# A minibinder for a helical face of a CHAD domain

How does a small protein grip a surface where greasy side chains lie among charged ones? On this CHAD domain-containing protein from Actinomycetes, arginines, lysines and an aspartate surround aromatic and aliphatic groups, and covering a polar group costs it some of its water.

Target sequence: MARRLRDAYRRVAAARLPPDEKQRVARRFVAICDLAKRDLDHAGARLDDFLAALEAGSDTPGSRNIAGCD

Starting binder, 90 residues: MSIKDVLEVFSEEEREEIFREFPEFKRLVEIAEKNPKEAEKLYLEIAEKVLEEAKKGKASEATKEFVMLLGALFSKRGNEITLKLILLQN

Modelled complex:
């Protein structure tokens, strides 16, 4: 779990997103960090969903396509 | 997730860098399992200092990542500091 959180942090921190989207993404990541204190399995599942959504936003125009990827 | 798990993520060189930049983390690691309430309090004090140095560009990436992982270990309030660290990078 710790290595996965570090890797996800790096992706979120380096992401070039509009400020409102960056804040939203960062808040979702931080909520996963909070959940990890209480329920590692649930946090792991949320992290999987979060990373999938983050990649879809950079690859899929219909989700979030204003981050300079297009 | 334990303090040992967090430390194992970082190389020896990264840990040396972290403890050189913020020696107070050595005390935190010592008490993390013995006194979790005091550890959380100390974490928040150190994490605030890291944020202030990061604003000046004086906190390594390893140190910022360490603060984030410790927040996930110790403190709901550390989430706010982690958020601020992320937003500095934008």
């Amino acid at each position: 779990m710790a290595r996965r959180l570090r890797d996800a942090y790096r992706r979120v921190a380096a992401a070039r997103l509009p400020p409102d989207e960056k804040q939203r993404v960062a808040r979702r990541f931080v909520a996963i960090c909070d959940l990890a204190k209480r329920d590692l399995d649930h946090a792991g599942a949320r992290l999987d969903d979060f990373l999938a959504a983050l990649e879809a936003g950079s690859d899929t125009p219909g989700s979030r396509n204003i981050a300079g990827c297009d | 997730m334990s303090i040992k798990d967090v430390l194992e993520v970082f190389s020896e060189e990264e840990r040396e860098e972290i403890f050189r930049e913020f020696p107070e983390f050595k005390r935190l690691v010592e008490i993390a399992e013995k006194n979790p309430k005091e550890a959380e309090k100390l974490y928040l004090e150190i994490a605030e200092k890291v944020l202030e140095e990061a604003k000046k560009g004086k906190a390594s990436e390893a140190t910022k990542e360490f603060v984030m992982l410790l927040g996930a270990l110790f403190s709901k309030r550390g989430n706010e500091i982690t958020l601020k660290l992320i937003l500095l990078q934008n």

All structures and binding outcomes here are predictions from a modeled interface, not measurements. Each candidate carries mutations in the binder and is compared with the parent, the best design so far. The parent stays unless a replacement is named.

## Helices 5 and 6 of the binder

Does Q89E leave binding intact?

Result: Yes, predicted binding is essentially untouched. Near the end of helix 6, Glu89 rests against target Ala13 just as Gln89 does. The side chains are similar in shape, and this spot seems to tolerate the charge.

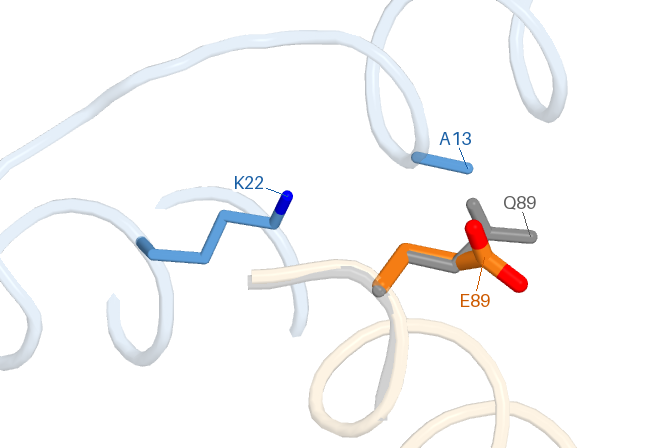
Q89E near target Ala13 and Lys22, with the old side chain gray, the new one orange and target residues blue. Dashes in these pictures mark polar contacts in a single prediction; a bond that most other predictions lack is treated as absent in the text.

Does E65W/M68E/L69K/T82S give the target a stronger partner than the parent?

Result: No, a far weaker one is predicted. Trp65 gives up the salt bridges from helix 5 to target Arg6 and Arg10, although binder Glu61 takes them over. Glu68, Lys69 and Ser82 only graze the patch around target Leu5, Phe29 and Val30. Placing charges against this greasy surface is a plausible cost, but no mutation is isolated.

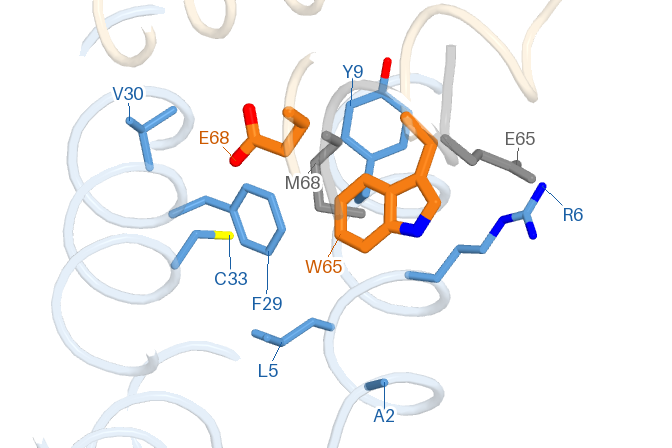
E65W and M68E beside target Leu5, Arg6, Tyr9 and Phe29.

True or false: E65W/L69F/N79F/I86W would favor binding.

Result: False; it is predicted to disfavor binding greatly. The model cannot place this binder reliably, so its contacts are unknown. Aromatic rings replace smaller interface residues on helices 5 and 6 and may overcrowd the site.

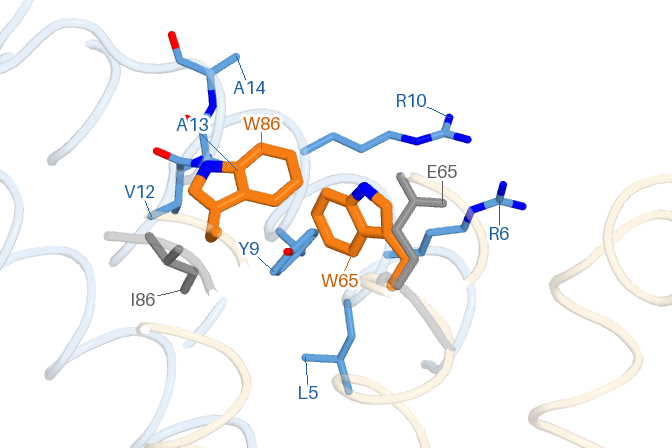
I86W and E65W laid onto the parent's pose, near target Arg6, Tyr9, Arg10 and Val12.

What is the effect of F10M/K76Q/L85R/N90D on affinity?

Result: Predicted affinity decreases. Met10 still lies against target Arg6, Gln76 meets target Asp34, and Arg85 hydrogen-bonds to target Tyr9. Asp90 gains a salt bridge to target Lys22 but loses the bond Asn90 makes to the target Leu17 backbone. Exposed polar pairs compete with water, which may be why these gains fall short.

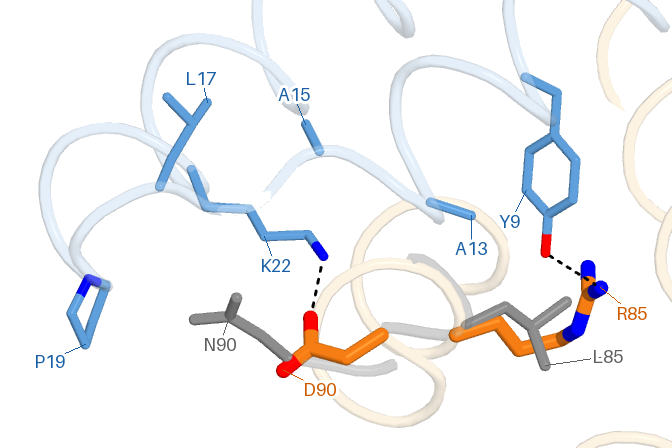
N90D and L85R near target Tyr9, Leu17 and Lys22.

## The target surface from Phe29 to Lys37

How would T82I change engagement with the target?

Result: It strengthens predicted engagement, and this candidate becomes the parent. On helix 6, Thr82 touches target Tyr9 and Val30, whereas Ile82 nestles against target Phe29, Val30 and Cys33. Replacing a hydroxyl with hydrocarbon probably suits this nonpolar patch. Nearby, binder Asn79 gains a hydrogen bond to target Asp34.

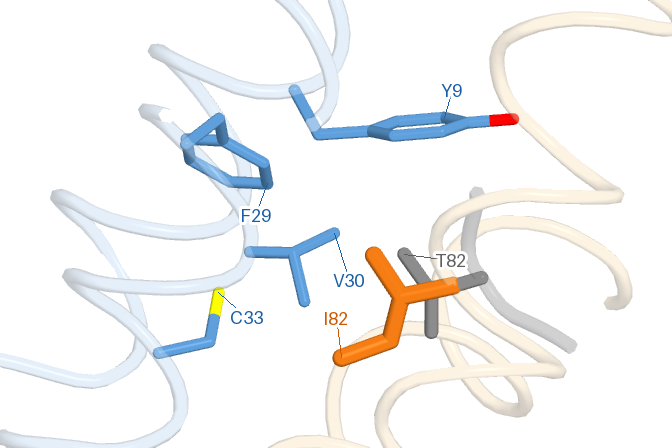
T82I among target Tyr9, Phe29, Val30 and Cys33.

Does F10W/E14D/M68Y/I86W bind more tightly or more loosely than the parent?

Result: Much more loosely, the model predicts. Trp10 keeps contact with target Arg6, but the shorter Asp14 loses its salt bridge there. Tyr68 extends to target Cys33, Trp86 trades target Phe29 for Ala13, and binder Asn79 lets go of target Asp34. The larger rings may disturb the fit.

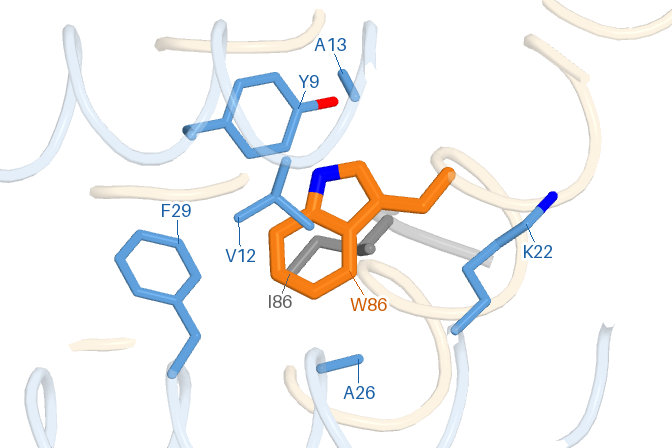
I86W near target Tyr9, Val12, Ala13, Ala26 and Phe29.

Does K76P leave binding intact?

Result: Yes, and it improves predicted binding, making this the new parent. At the start of helix 6, Lys76 only brushes target Asp34 and Lys37, and Pro76 only brushes the latter. Proline may steady the turn while removing a positive charge near that lysine. The backbone bond to target Lys37 from binder Phe74 gives way to one from Ala72, and binder Leu73 reaches target Ala2.

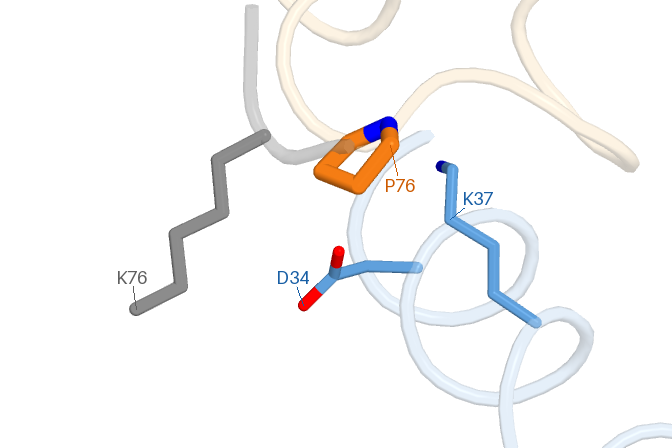
K76P beside target Asp34 and Lys37.

## The binder's two ends and the surface between

Is the E8D candidate a stronger partner than the parent?

Result: No, an equivalent one by prediction. On helix 1, either acid makes only glancing contact with target Arg3, so shortening it probably costs little.

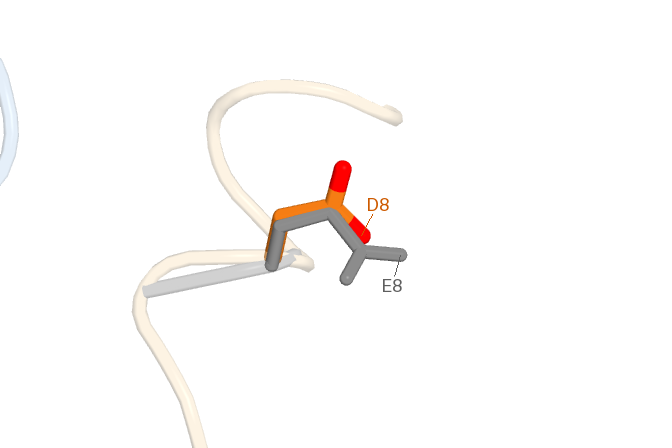
E8D, with no target residue close enough to be drawn.

True or false: V9I would favor binding.

Result: False; predicted binding is unaffected. Ile9 keeps the contacts of Val9 with target Ala2 and Arg3 and adds side-chain packing against target Arg6. The hydrogen bond to that arginine involves the backbone, which both residues supply.

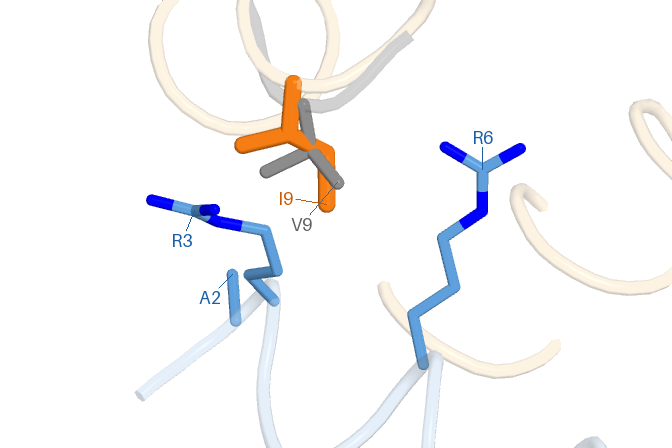
V9I beside target Ala2, Arg3 and Arg6.

What does N90F do to affinity?

Result: Computed affinity decreases. The binder's terminal Asn90 lies against target Lys22, while Phe90 scarcely reaches it, and binder Leu87 loses that lysine too. The ring seems to find no useful seat at this edge.

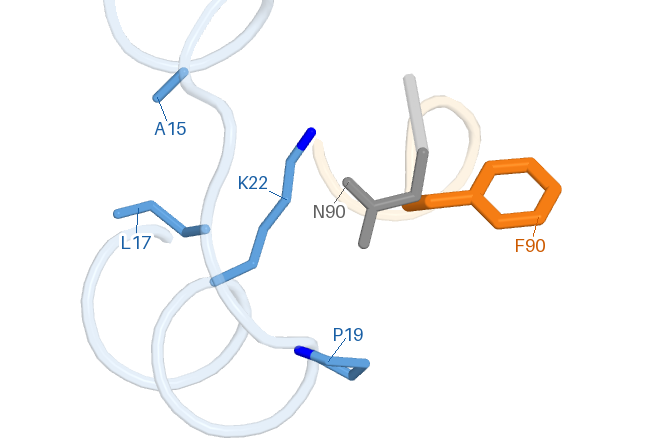
N90F near target Ala15, Leu17, Pro19 and Lys22.

How would E8K/M68I/A72F/I86T change engagement?

Result: It greatly weakens predicted engagement. Lys8 has no lasting target contact, and Ile68 loses target Phe29. Phe72 reaches that ring but drops its backbone bond to target Lys37. Thr86 keeps only target Ala26, where Ile86 also spans target Tyr9, Val12 and Phe29. Thinner central packing is a likely contributor.

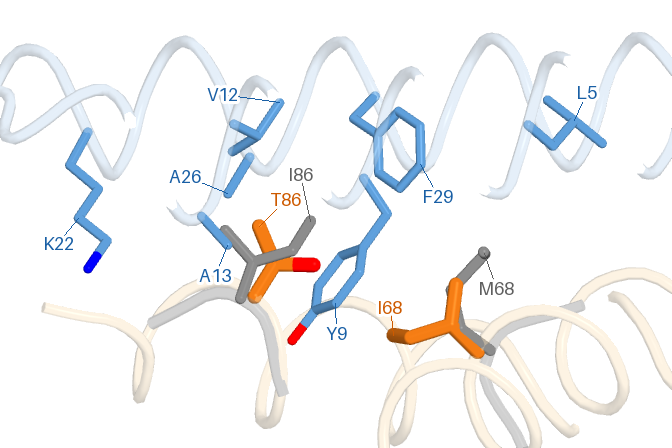
I86T and M68I near target Leu5, Tyr9, Val12, Ala26 and Phe29.

## The turn facing target Lys37

Does S75L bind more tightly or more loosely than the parent?

Result: More loosely, in the model. This loop position keeps its backbone bond to target Lys37, but binder Ala72 loses its own. Leucine adds bulk without new packing and may distort the turn.

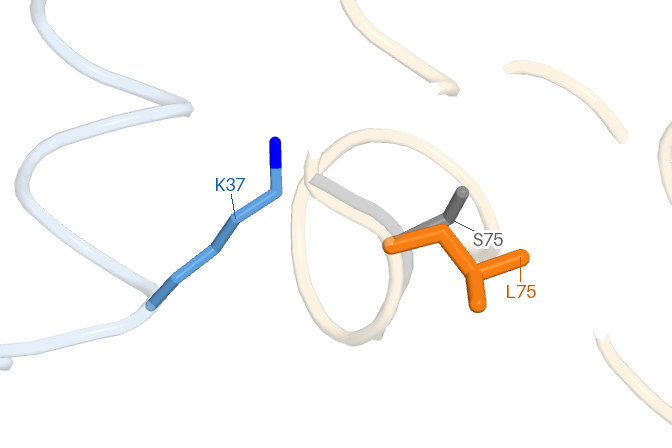
S75L beside target Lys37.

Does N79A leave binding intact?

Result: No, it impairs predicted binding. On helix 6, Asn79 leans on target Val30 and hydrogen-bonds to target Asp34 and Lys37. Alanine cannot make those bonds, and binder Gly71 and Ala72 also release the lysine. A new bond from binder Ser75 to target Asp34 evidently does not compensate.

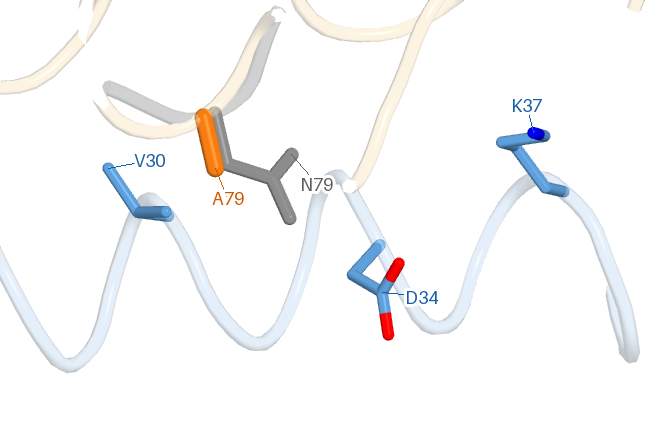
N79A near target Val30, Asp34 and Lys37.

## Around target Tyr9 and Lys22

Does E8Q/E14Y/M68L/N90W give the target a stronger partner?

Result: No, a much weaker one is expected. Gln8 remains peripheral, Leu68 keeps target Tyr9 and Phe29, and Trp90 adds target Val12. However, Tyr14 loses the salt bridge to target Arg6, and binder Val9, Phe10 and Glu65 each lose an interaction with it. Which mutation matters most is unresolved.

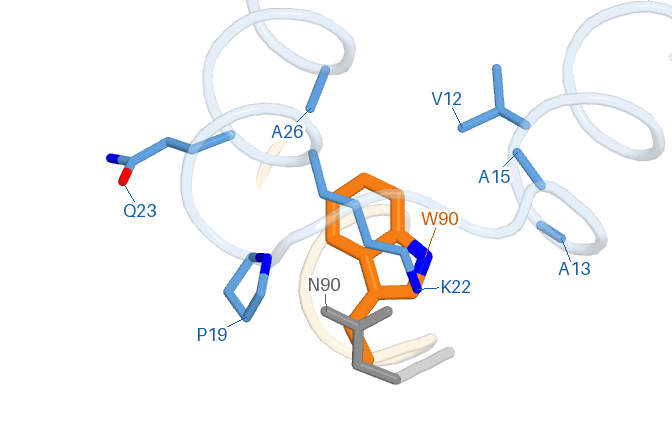
N90W near target Val12, Pro19, Lys22 and Ala26.

True or false: M68Q would favor binding.

Result: False; it strongly disfavors predicted binding. Gln68 on helix 5 meets target Tyr9 and Phe29 as methionine does, but presumably pays for burying a polar amide between them. Binder Leu73 also slips off target Ala2 and Leu5, and binder Ala72 loses its bond to target Lys37. Touching the same neighbors does not guarantee the same strength.

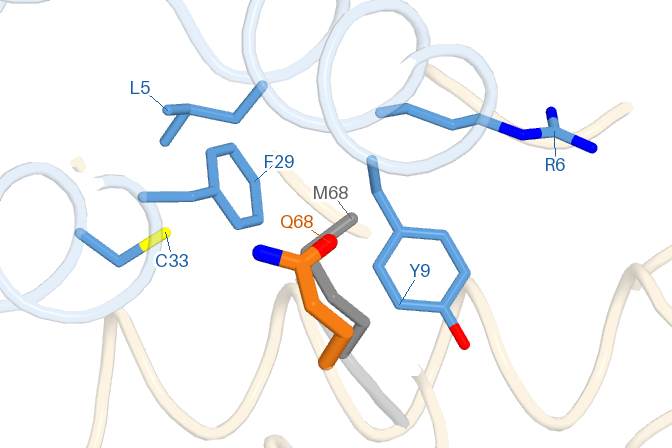
M68Q among target Leu5, Tyr9, Phe29 and Cys33.

What is the effect of L87M on affinity?

Result: None is discernible in the prediction. Late in helix 6, both side chains lie along target Lys22 and Gln23, whose hydrocarbon stems apparently accept either shape.

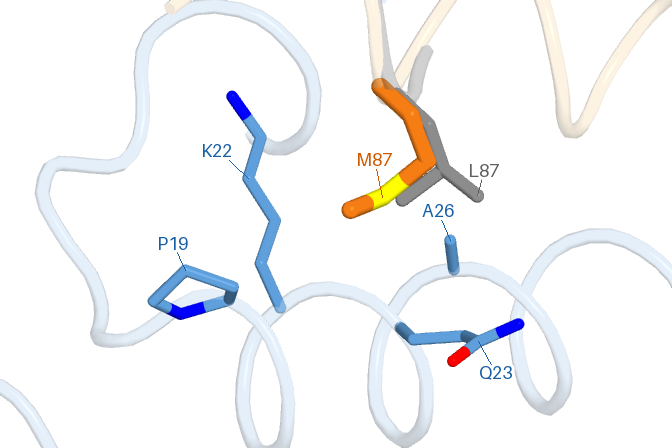
L87M near target Pro19, Lys22, Gln23 and Ala26.

## The center and rim of the interface

How would F10M/E14Q/A72S/I82L change engagement?

Result: It leaves predicted engagement about unchanged. Met10 and Gln14 leave target Arg6, and binder Glu65 loses its salt bridge there. Ser72 loosens from target Cys33 and Lys37, and Leu82 retains only target Val30. Binder Met1 and Met68 regain target Leu5, but the contacts do not fully explain why so many losses are tolerated.

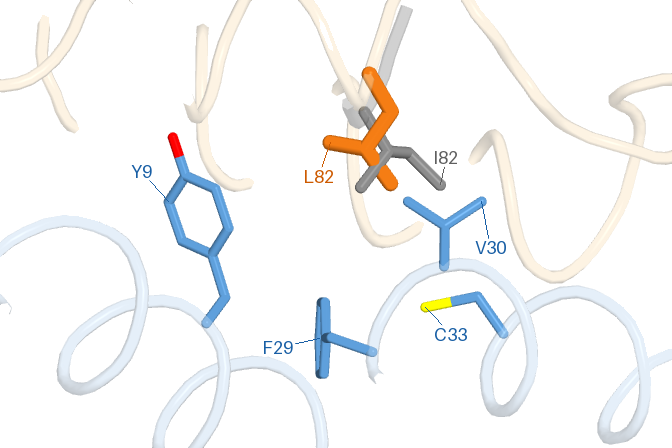
I82L near target Tyr9, Phe29, Val30 and Cys33.

Does E8D/E53L/K64M/S75T bind more tightly or more loosely than the parent?

Result: More tightly, by prediction, and it becomes the parent. Asp8 still skims target Arg3, Leu53 on helix 4 stays clear of the target, Met64 skims target Tyr9, and Thr75 keeps the backbone bond to target Lys37. The gains appear elsewhere: binder Pro76 settles against that lysine, while Gln89 and Asn90 hydrogen-bond to target Tyr9 and the target Leu17 backbone, respectively. E8D alone is neutral, and the other mutations cannot be separated.

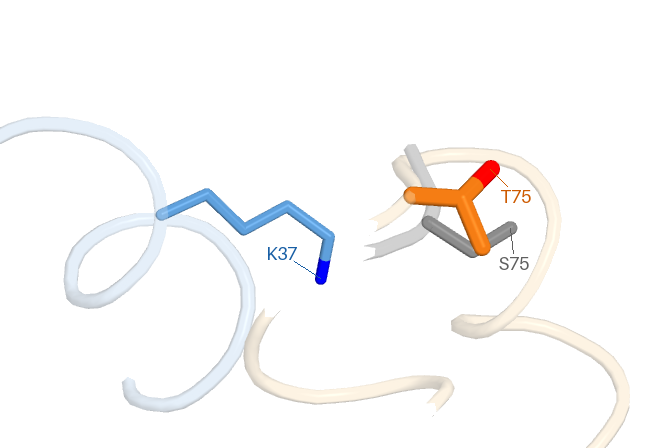
S75T beside target Lys37.

## What this target wants

The best design combines T82I, K76P and E8D/E53L/K64M/S75T, and is predicted to bind far better than the starting binder.

Final sequence: MSIKDVLDVFSEEEREEIFREFPEFKRLVEIAEKNPKEAEKLYLEIAEKVLELAKKGKASEATMEFVMLLGALFTPRGNEIILKLILLQN

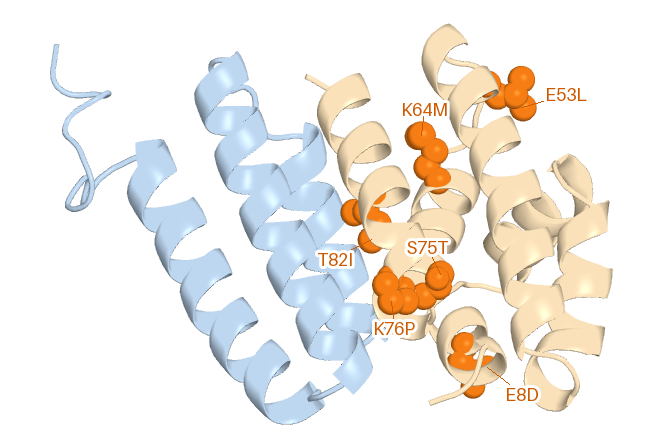
The final complex, with the target pale blue, the binder pale orange and side chains that differ from the start as orange spheres.

The predictions favor a nonpolar center of moderate bulk, with binder Met68, Ile82 and Ile86 covering target Tyr9, Val12, Phe29, Val30 and Cys33, and binder Leu69 and Leu73 covering target Ala2 and Leu5. Methionine at 68 looks especially important: every candidate replacing it fares far worse, though only glutamine is tested alone. Isoleucine outperforms threonine at 82, while support for Ile86 comes only from combined mutations.

Beside target Asp34 and Lys37, the predictions favor a compact binder turn, with serine or threonine at 75, proline at 76 and the hydrogen-bonding amide of Asn79. Binder Glu14 and Glu65 complement target Arg6 and Arg10, although one candidate loses the Arg6 bridges without a net penalty. Binder positions 8, 9, 87 and 89 accept conservative changes.

The predictions argue against a polar group at 68, leucine at 75, alanine at 79, phenylalanine in place of Asn90, and crowding several large rings into the interface at once.